Client: The target is the Ubiquitin 3 binding protein But2 C-terminal domain-containing protein from Colletotrichum, possibly just one domain of it.

Target sequence: MQLTNILIAALAAAASAAARTTPSARRFAAPNPNCRIVPASDINFGVADLASGTVVTKVLTFPVGSASAGSCQLIGAFAEGFPIDQGGGDLARLDVRALGGPAPGSLVGSFGPLKVAGDAVVEDTVQFINSFQCAESLSFEFAVANDAGVDEDINVAFTASHLGGFFVLVGDQCE

Starting nanobody, numbered sequentially: DVQLQASGGGSVQAGGSLRLSCVASQNLSSDVAMGWYRQVPGSQRERVALIFDEYTIYAGSVEGRFTISRDNAKNSIYLQMNNLKPEDSAVYYCRAIAGESYWGQGTQVTVSS

Computed backbone of the complex, before any changes:
Amino acid sequence: MQLTNILIAALAAAASAAARTTPSARRFAAPNPNCRIVPASDINFGVADLASGTVVTKVLTFPVGSASAGSCQLIGAFAEGFPIDQGGGDLARLDVRALGGPAPGSLVGSFGPLKVAGDAVVEDTVQFINSFQCAESLSFEFAVANDAGVDEDINVAFTASHLGGFFVLVGDQCE
Amino acid sequence: DVQLQASGGGSVQAGGSLRLSCVASQNLSSDVAMGWYRQVPGSQRERVALIFDEYTIYAGSVEGRFTISRDNAKNSIYLQMNNLKPEDSAVYYCRAIAGESYWGQGTQVTVSS
Repeated sequence: MQLTNILIAALAAAASAAARTTPSARRFAAPNPNCRIVPASDINFGVADLASGTVVTKVLTFPVGSASAGSCQLIGAFAEGFPIDQGGGDLARLDVRALGGPAPGSLVGSFGPLKVAGDAVVEDTVQFINSFQCAESLSFEFAVANDAGVDEDINVAFTASHLGGFFVLVGDQCE
Repeated sequence: DVQLQASGGGSVQAGGSLRLSCVASQNLSSDVAMGWYRQVPGSQRERVALIFDEYTIYAGSVEGRFTISRDNAKNSIYLQMNNLKPEDSAVYYCRAIAGESYWGQGTQVTVSS
């Protein structure tokens, strides 16, 4: 319910397509002016849990800033059409662990699996992961969830942009 | 606006080798995911290999026979295909996932028995 106010601003490229311009694609925007969206400092994302035994995790750091107070929320937001490589289908659920902030070392939530067809997300997705006290910098480790007994190649890989990625929402009014 | 140029396809006998190349029009950092995909007429395109950072992922049908690699100085990825089988015949495409999905033009690989 809190995330229903996250605006996915799709510029009307179809309505302006008569002008044959290439306007910005849809983007995620904060739900109101008192809510700030902070992307991760590293835009490249790749995690894997392979049948070979290879495990790849990813740490994302969010530079929230020193003037921040109140609550922070971690979300994943991905627009329809966002380019992604997700292997393993329904097994591509991610576990998220805090590395800093108020609950270091703990599992703070999960994300996905995304609905992907071929090479892209197939529907707009905004998923709340957790909320916590803001800090100047917040870091989380993302990993393919450790599900029992399945030796499958599972991966999620993408480059984050205003059209998709993980974000921290900063502010008491982000609902 | 990344342009990808794929090359290196051709005809070979079963058991032979080919090396595919894909050159990007601009530098892409090593942690941008790039890969090779193939398509047989009437079928869906399938992932053959993926590379991001130092990690590689292969389709089970090609593991042990194909090797994906990246040369950042040349803005290129490669697919070394050894011990080719007739089932490997397809159009091969390279892809970069860099904010948008960029595809090269296909290069045909044909393996005769």

Consultant: All structures and binding effects discussed here are predicted by computation, not measured.

Client: The first candidate gives the nanobody asparagine in place of Asp31, tyrosine in place of Ile57 and serine in place of Gly99. What happens?

Consultant: It is predicted to weaken binding greatly. In the parent sequence, CDR1's Asp31 hydrogen-bonds to target Asn44, CDR2's Ile57 rests against target Leu50 and Asn155, and CDR3's Gly99 hardly reaches the target. Tyrosine may be too bulky at 57, but no reliable pose emerges to show it.

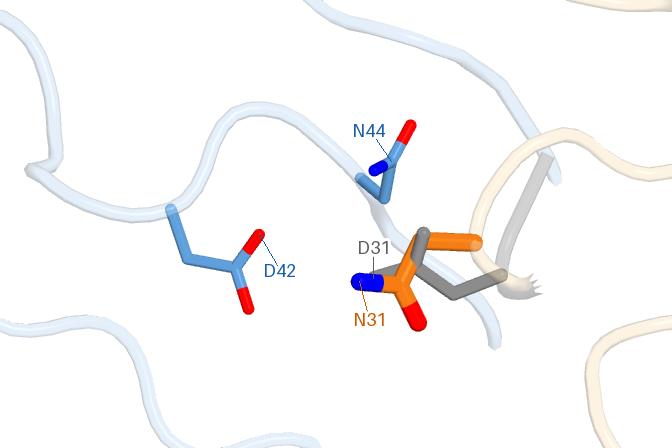
Asparagine in place of Asp31, overlaid on the parent's pose near target Asp42 and Asn44, with the old side chain gray, the new orange and target residues blue. In every panel, a dashed line is a polar contact in that particular model; the discussion ignores those that don't recur across predictions.

Client: What about isoleucine in place of Leu28 and leucine in place of Ile97?

Consultant: Predicted binding is essentially unchanged, so the parent stays. Position 28 makes no lasting contact either way. In CDR3, Leu97 keeps the contact with target Pro83 and the backbone hydrogen bond to Thr159, while trading Asp85 for Ile84. The binder's Trp103 loses its hydrogen bond to target Asp119.

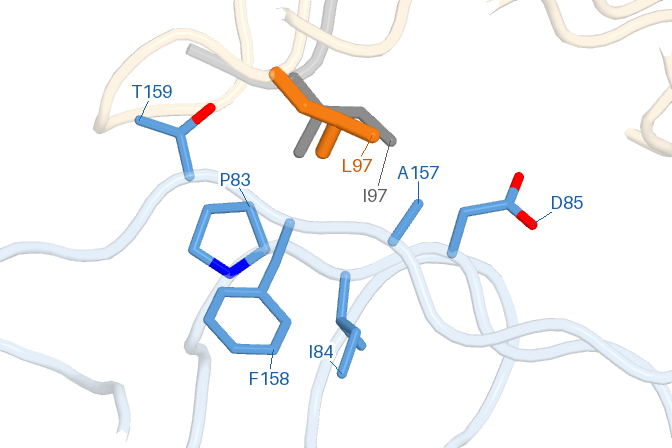
Leucine in place of Ile97, with target Pro83, Ile84, Asp85 and Thr159.

Client: And methionine in place of Phe52, leucine in place of Ile57 and aspartate in place of Tyr58?

Consultant: These CDR2 mutations are predicted to weaken binding, and the pose becomes uncertain. The parent's Phe52 lies over target Gly46, where the lack of a side chain plausibly suits a flat ring. Aspartate at 58 might also repel nearby target Asp153, though the effects cannot be separated.

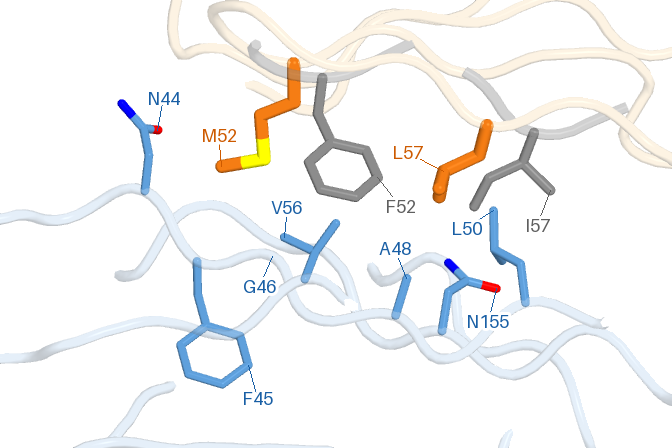
Methionine in place of Phe52 and leucine in place of Ile57, near target Gly46, Leu50 and Asn155.

Client: Suppose we take phenylalanine in place of Leu50 and leucine in place of Phe52?

Consultant: The pair is predicted to weaken binding sharply, with no dependable pose. The binder's Leu50 sits against target Asp85, which its framework residues Tyr37 and Arg47 also engage. A ring could crowd that cluster, just as the ring over target Gly46 is lost.

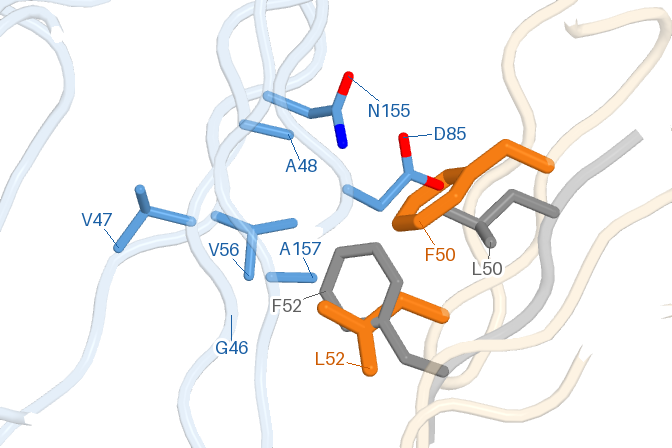
Phenylalanine in place of Leu50 and leucine in place of Phe52, near target Gly46 and Asp85.

Client: How about asparagine in place of Ser29 and leucine in place of Glu100?

Consultant: That is predicted to weaken binding. Ser29 only grazes target Asn44, and Glu100 only grazes target Pro83. The candidate cannot be placed with confidence, and such marginal contacts do not explain the loss.

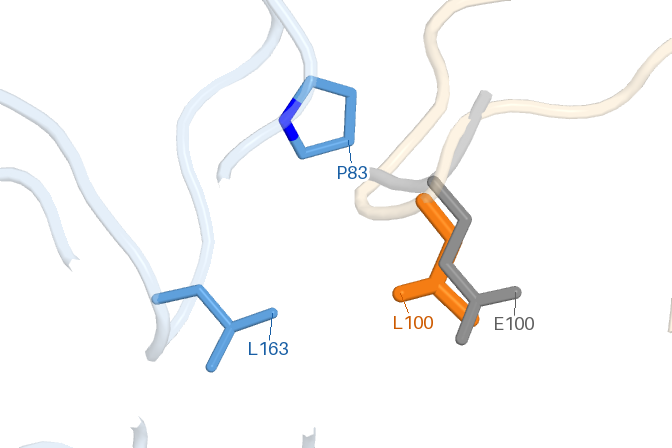
Leucine in place of Glu100, near target Pro83 and Leu163.

Client: What do asparagine in place of Phe52 and phenylalanine in place of Arg95 do?

Consultant: They are predicted to weaken binding severely, leaving the pose unresolved. CDR3's Arg95 forms a salt bridge with target Asp85 and hydrogen-bonds to the backbone of Ile84 and Asp119. Phenylalanine can do neither, and asparagine removes the binder's ring at 52, so both may contribute.

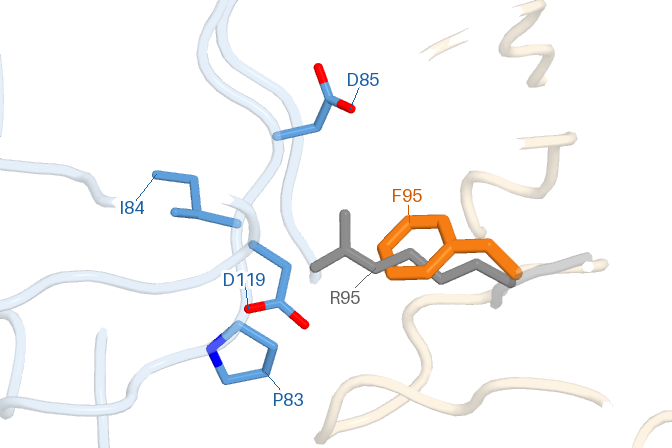
Phenylalanine in place of Arg95, overlaid on the parent's pose near target Ile84, Asp85 and Asp119.

Client: And tyrosine in place of both Asp31 and Phe52?

Consultant: This candidate is predicted to weaken binding. A bulky ring may disturb position 31's hydrogen bond to target Asn44, and the added hydroxyl at 52 may fit poorly near target Gly46. Without a trustworthy pose, both remain guesses.

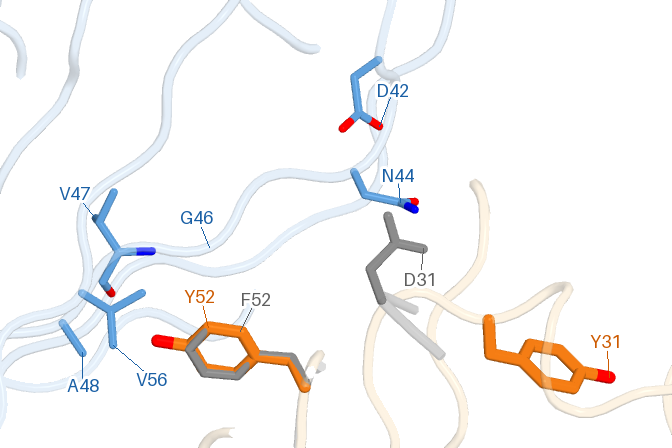
Tyrosine in place of Asp31 and Phe52, near target Asp42, Asn44 and Gly46.

Client: What of threonine in place of Ala33 and serine in place of Phe52?

Consultant: Together they are predicted to weaken binding, and no clear pose forms. CDR1's Ala33 just brushes target Ala157. Serine is probably too small to cover target Gly46 as Phe52 does, though threonine may share the blame.

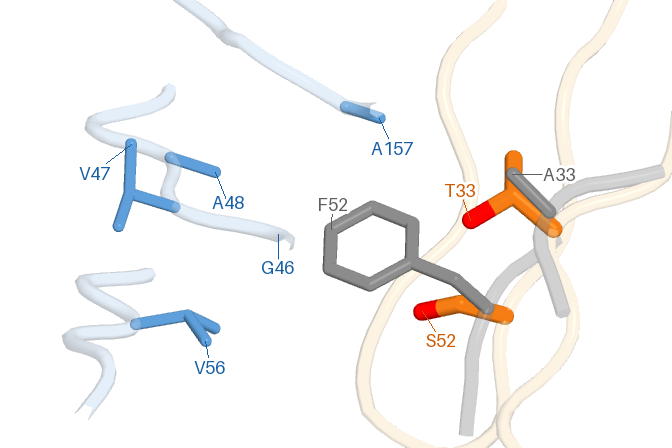
Threonine in place of Ala33 and serine in place of Phe52, near target Gly46 and Ala157.

Client: How does tryptophan in place of Tyr58 fare with phenylalanine in place of Arg95?

Consultant: It is predicted to weaken binding substantially, with the placement in doubt. Tyr58 scarcely meets target Asp153, whereas Arg95 supplies a positive charge between target Asp85 and Asp119. Both candidates with Phe95 fall steeply, which points toward the missing arginine.

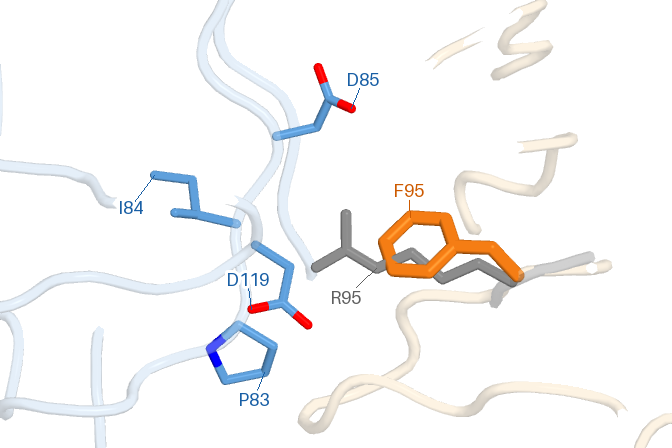
Phenylalanine in place of Arg95, laid onto the parent's pose beside target Asp85 and Asp119.

Client: What about isoleucine in place of Tyr55 and phenylalanine in place of Tyr58?

Consultant: These are predicted to strengthen binding greatly, and the candidate becomes the parent sequence. Ile55 leans on target Val56 as the tyrosine does, Phe58 still only skims target Asp153, and the binder's Phe52 gains contact with target Ala157. A wholly nonpolar side chain may suit Val56 better, but the contacts change too little to explain so large a gain.

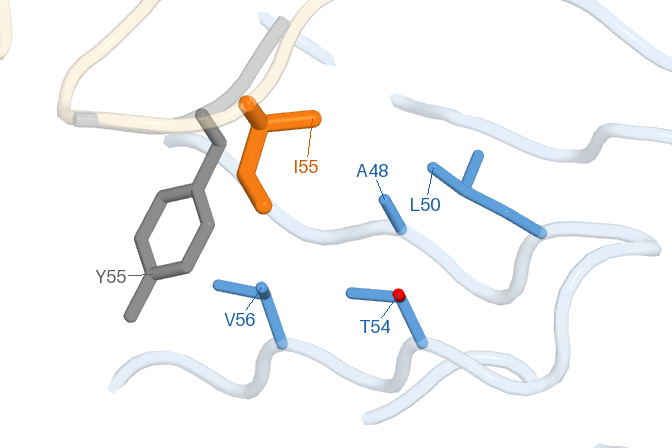
Isoleucine in place of Tyr55, near target Leu50, Thr54 and Val56.

Client: And valine in place of Ala33, leucine in place of Ile97 and tryptophan in place of Gly99?

Consultant: The combination is predicted to strengthen binding, and it carries forward as the parent. The pose shifts. Val33 reaches target Asn44 and Phe158 and forms a backbone hydrogen bond to Thr159. Leu97 keeps its own bond to Thr159 and its contact with Ile84, but leaves Pro83 and Asp85. Trp99 meets target Pro23, while the binder's Asp31 moves from target Asn44 to Ile43. Leu97 makes little difference in its earlier pairing, so the larger side chains at 33 and 99 are likelier contributors, though neither is isolated.

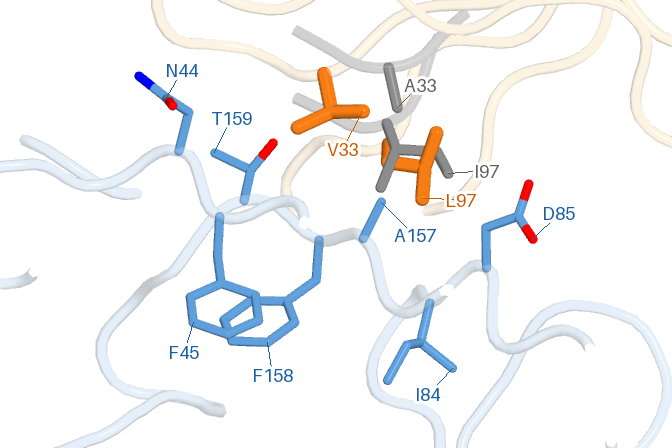
Leucine in place of Ile97 and valine in place of Ala33, near target Asn44, Ile84, Phe158 and Thr159.

Client: What follows from asparagine in place of Asp53, glutamate in place of Arg95 and tyrosine in place of Ser101?

Consultant: They are predicted to weaken binding drastically, and no convincing pose remains. Glutamate at 95 brings a negative charge toward target Asp85 and Asp119, probably repelling them. Tyrosine may also disrupt Ser101's hydrogen bond to target Asp119. Asp53, in CDR2, has only a faint contact with target Asn44 to lose.

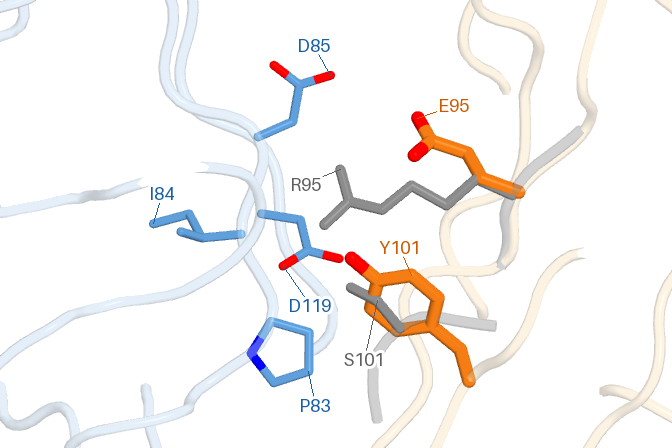
Glutamate in place of Arg95 and tyrosine in place of Ser101, overlaid on the parent's pose near target Pro83, Asp85 and Asp119.

Client: And phenylalanine in place of both Leu50 and Leu97, with arginine in place of Ser101?

Consultant: This set is predicted to weaken binding markedly. The parent's Leu50, Leu97 and Ser101 touch target Asp85, Ile84 and Pro83 respectively. Every replacement is larger, so crowding along that stretch is plausible, but the pose is too uncertain to confirm it.

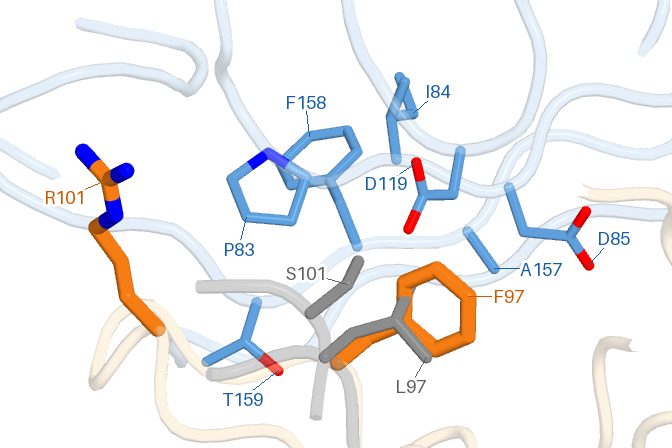
Phenylalanine in place of Leu97 and arginine in place of Ser101, near target Pro83, Ile84 and Asp119.

Client: How about asparagine in place of Asp31 and glycine in place of Glu100?

Consultant: That pair is predicted to weaken binding a great deal. Asn31 keeps the contact with target Ile43 and removes a like-charge pairing with target Asp42, while Gly100 stays at the edge of target Pro83. The contacts do not account for the drop, although glycine might loosen CDR3.

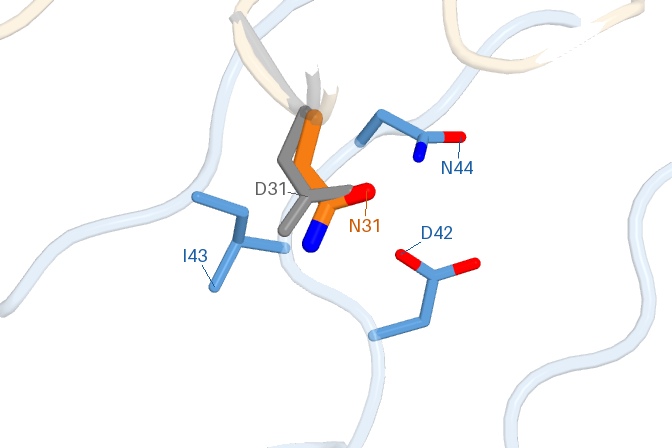
Asparagine in place of Asp31, with target Asp42, Ile43 and Asn44.

Client: What about phenylalanine in place of Ile55 and tyrosine in place of Phe58?

Consultant: They are predicted to strengthen binding, making this the new parent. In the shifted pose Ile55 hardly reaches target Val56, whereas Phe55 rests on it, joined by the binder's Phe52. The restored Tyr58 remains peripheral. The binder's Asp31 and Asp53 gain backbone hydrogen bonds to target Asn44, while its Glu63 loses bonds to target Ser52 and Thr54. Better nonpolar cover of Val56 is a reasonable explanation.

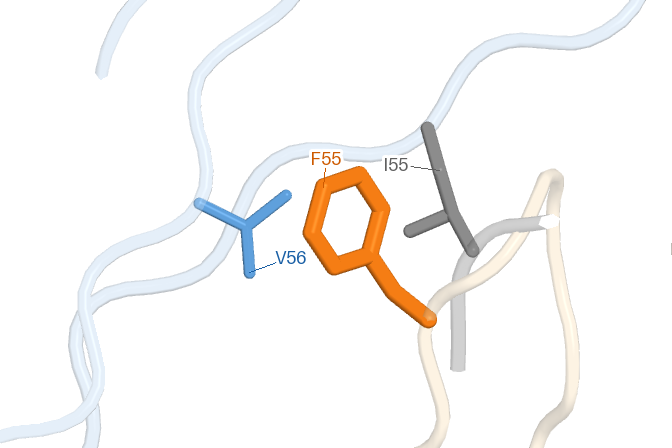
Phenylalanine in place of Ile55, beside target Val56.

Client: And alanine in place of Val33 with tyrosine in place of Phe52?

Consultant: Those mutations are predicted to weaken binding heavily. Ala33 loses the contact with target Phe158 and the backbone bond to Thr159. Tyr52 gains contact with target Phe45 and a hydrogen bond to the Gly46 backbone, but leaves Val56. The new bond apparently cannot offset the combined losses.

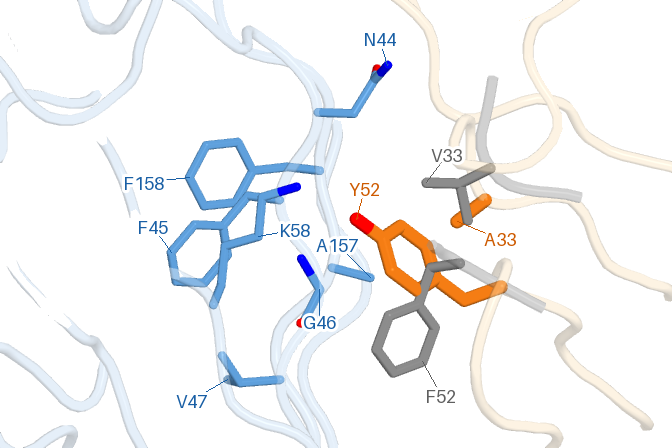
Tyrosine in place of Phe52 and alanine in place of Val33, near target Phe45, Gly46, Ala157 and Phe158.

Client: What about methionine in place of Phe55 and asparagine in place of Leu97?

Consultant: The result is predicted to weaken binding strongly, with no well-defined pose. Flexible methionine may cover target Val56 less well. In this parent, Leu97 nestles against target Pro83, Ile84 and Asp85, contacts that polar asparagine probably cannot reproduce.

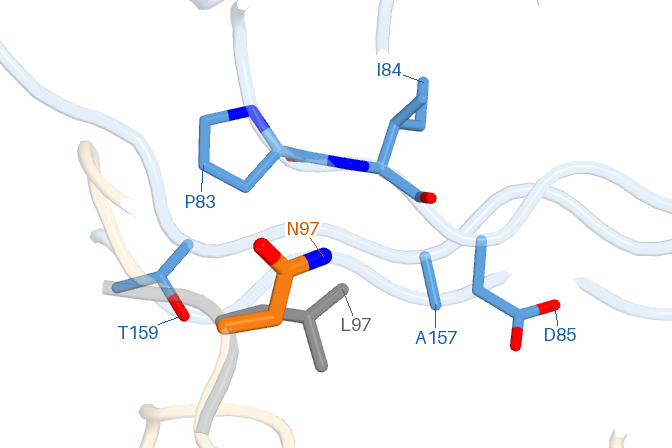
Asparagine in place of Leu97, overlaid on the parent's pose near target Pro83, Ile84, Asp85 and Thr159.

Client: Which design comes out best overall?

Consultant: The one carrying Val33, Phe55, Leu97 and Trp99, with Tyr58 restored. It is predicted to bind far more strongly than the start, and its interface is modelled with confidence.

Final sequence: DVQLQASGGGSVQAGGSLRLSCVASQNLSSDVVMGWYRQVPGSQRERVALIFDEFTIYAGSVEGRFTISRDNAKNSIYLQMNNLKPEDSAVYYCRALAWESYWGQGTQVTVSS

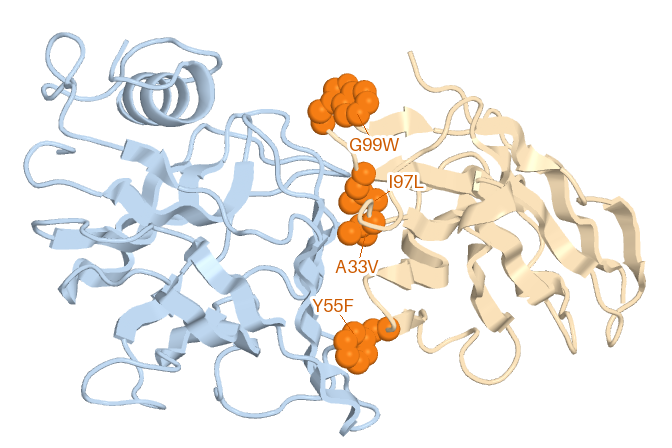
The final complex, with the target pale blue, the binder pale orange and side chains that differ from the start as orange spheres.

Client: So what does this target want from a binder?

Consultant: The predictions favor polar partners for its acidic residues: the binder's Tyr37 and Arg47 at target Asp85, and Arg95 and Trp103 at target Asp119. Around them, they favor well-sized nonpolar side chains. The binder's Phe52 and Phe55 cover target Gly46 and Val56, and its Ile57 meets target Leu50 and Asn155. Its Val33 and Leu97 lie against target Phe158 and Pro83 to Asp85 respectively, both with backbone bonds to Thr159. Its Asp31 and Asp53 bond through their backbones to target Asn44 and are worth keeping despite nearby Asp42, with Asp53 also pairing with target Lys58. Trp99 makes no steady contact in the final model, so its role is uncertain.

The predictions argue against replacing the binder's Arg95 or Phe52, putting rings at 50 or 97, making 97 polar, or enlarging Ser101. Since the mutations come in groups, these warnings are inferences about each position.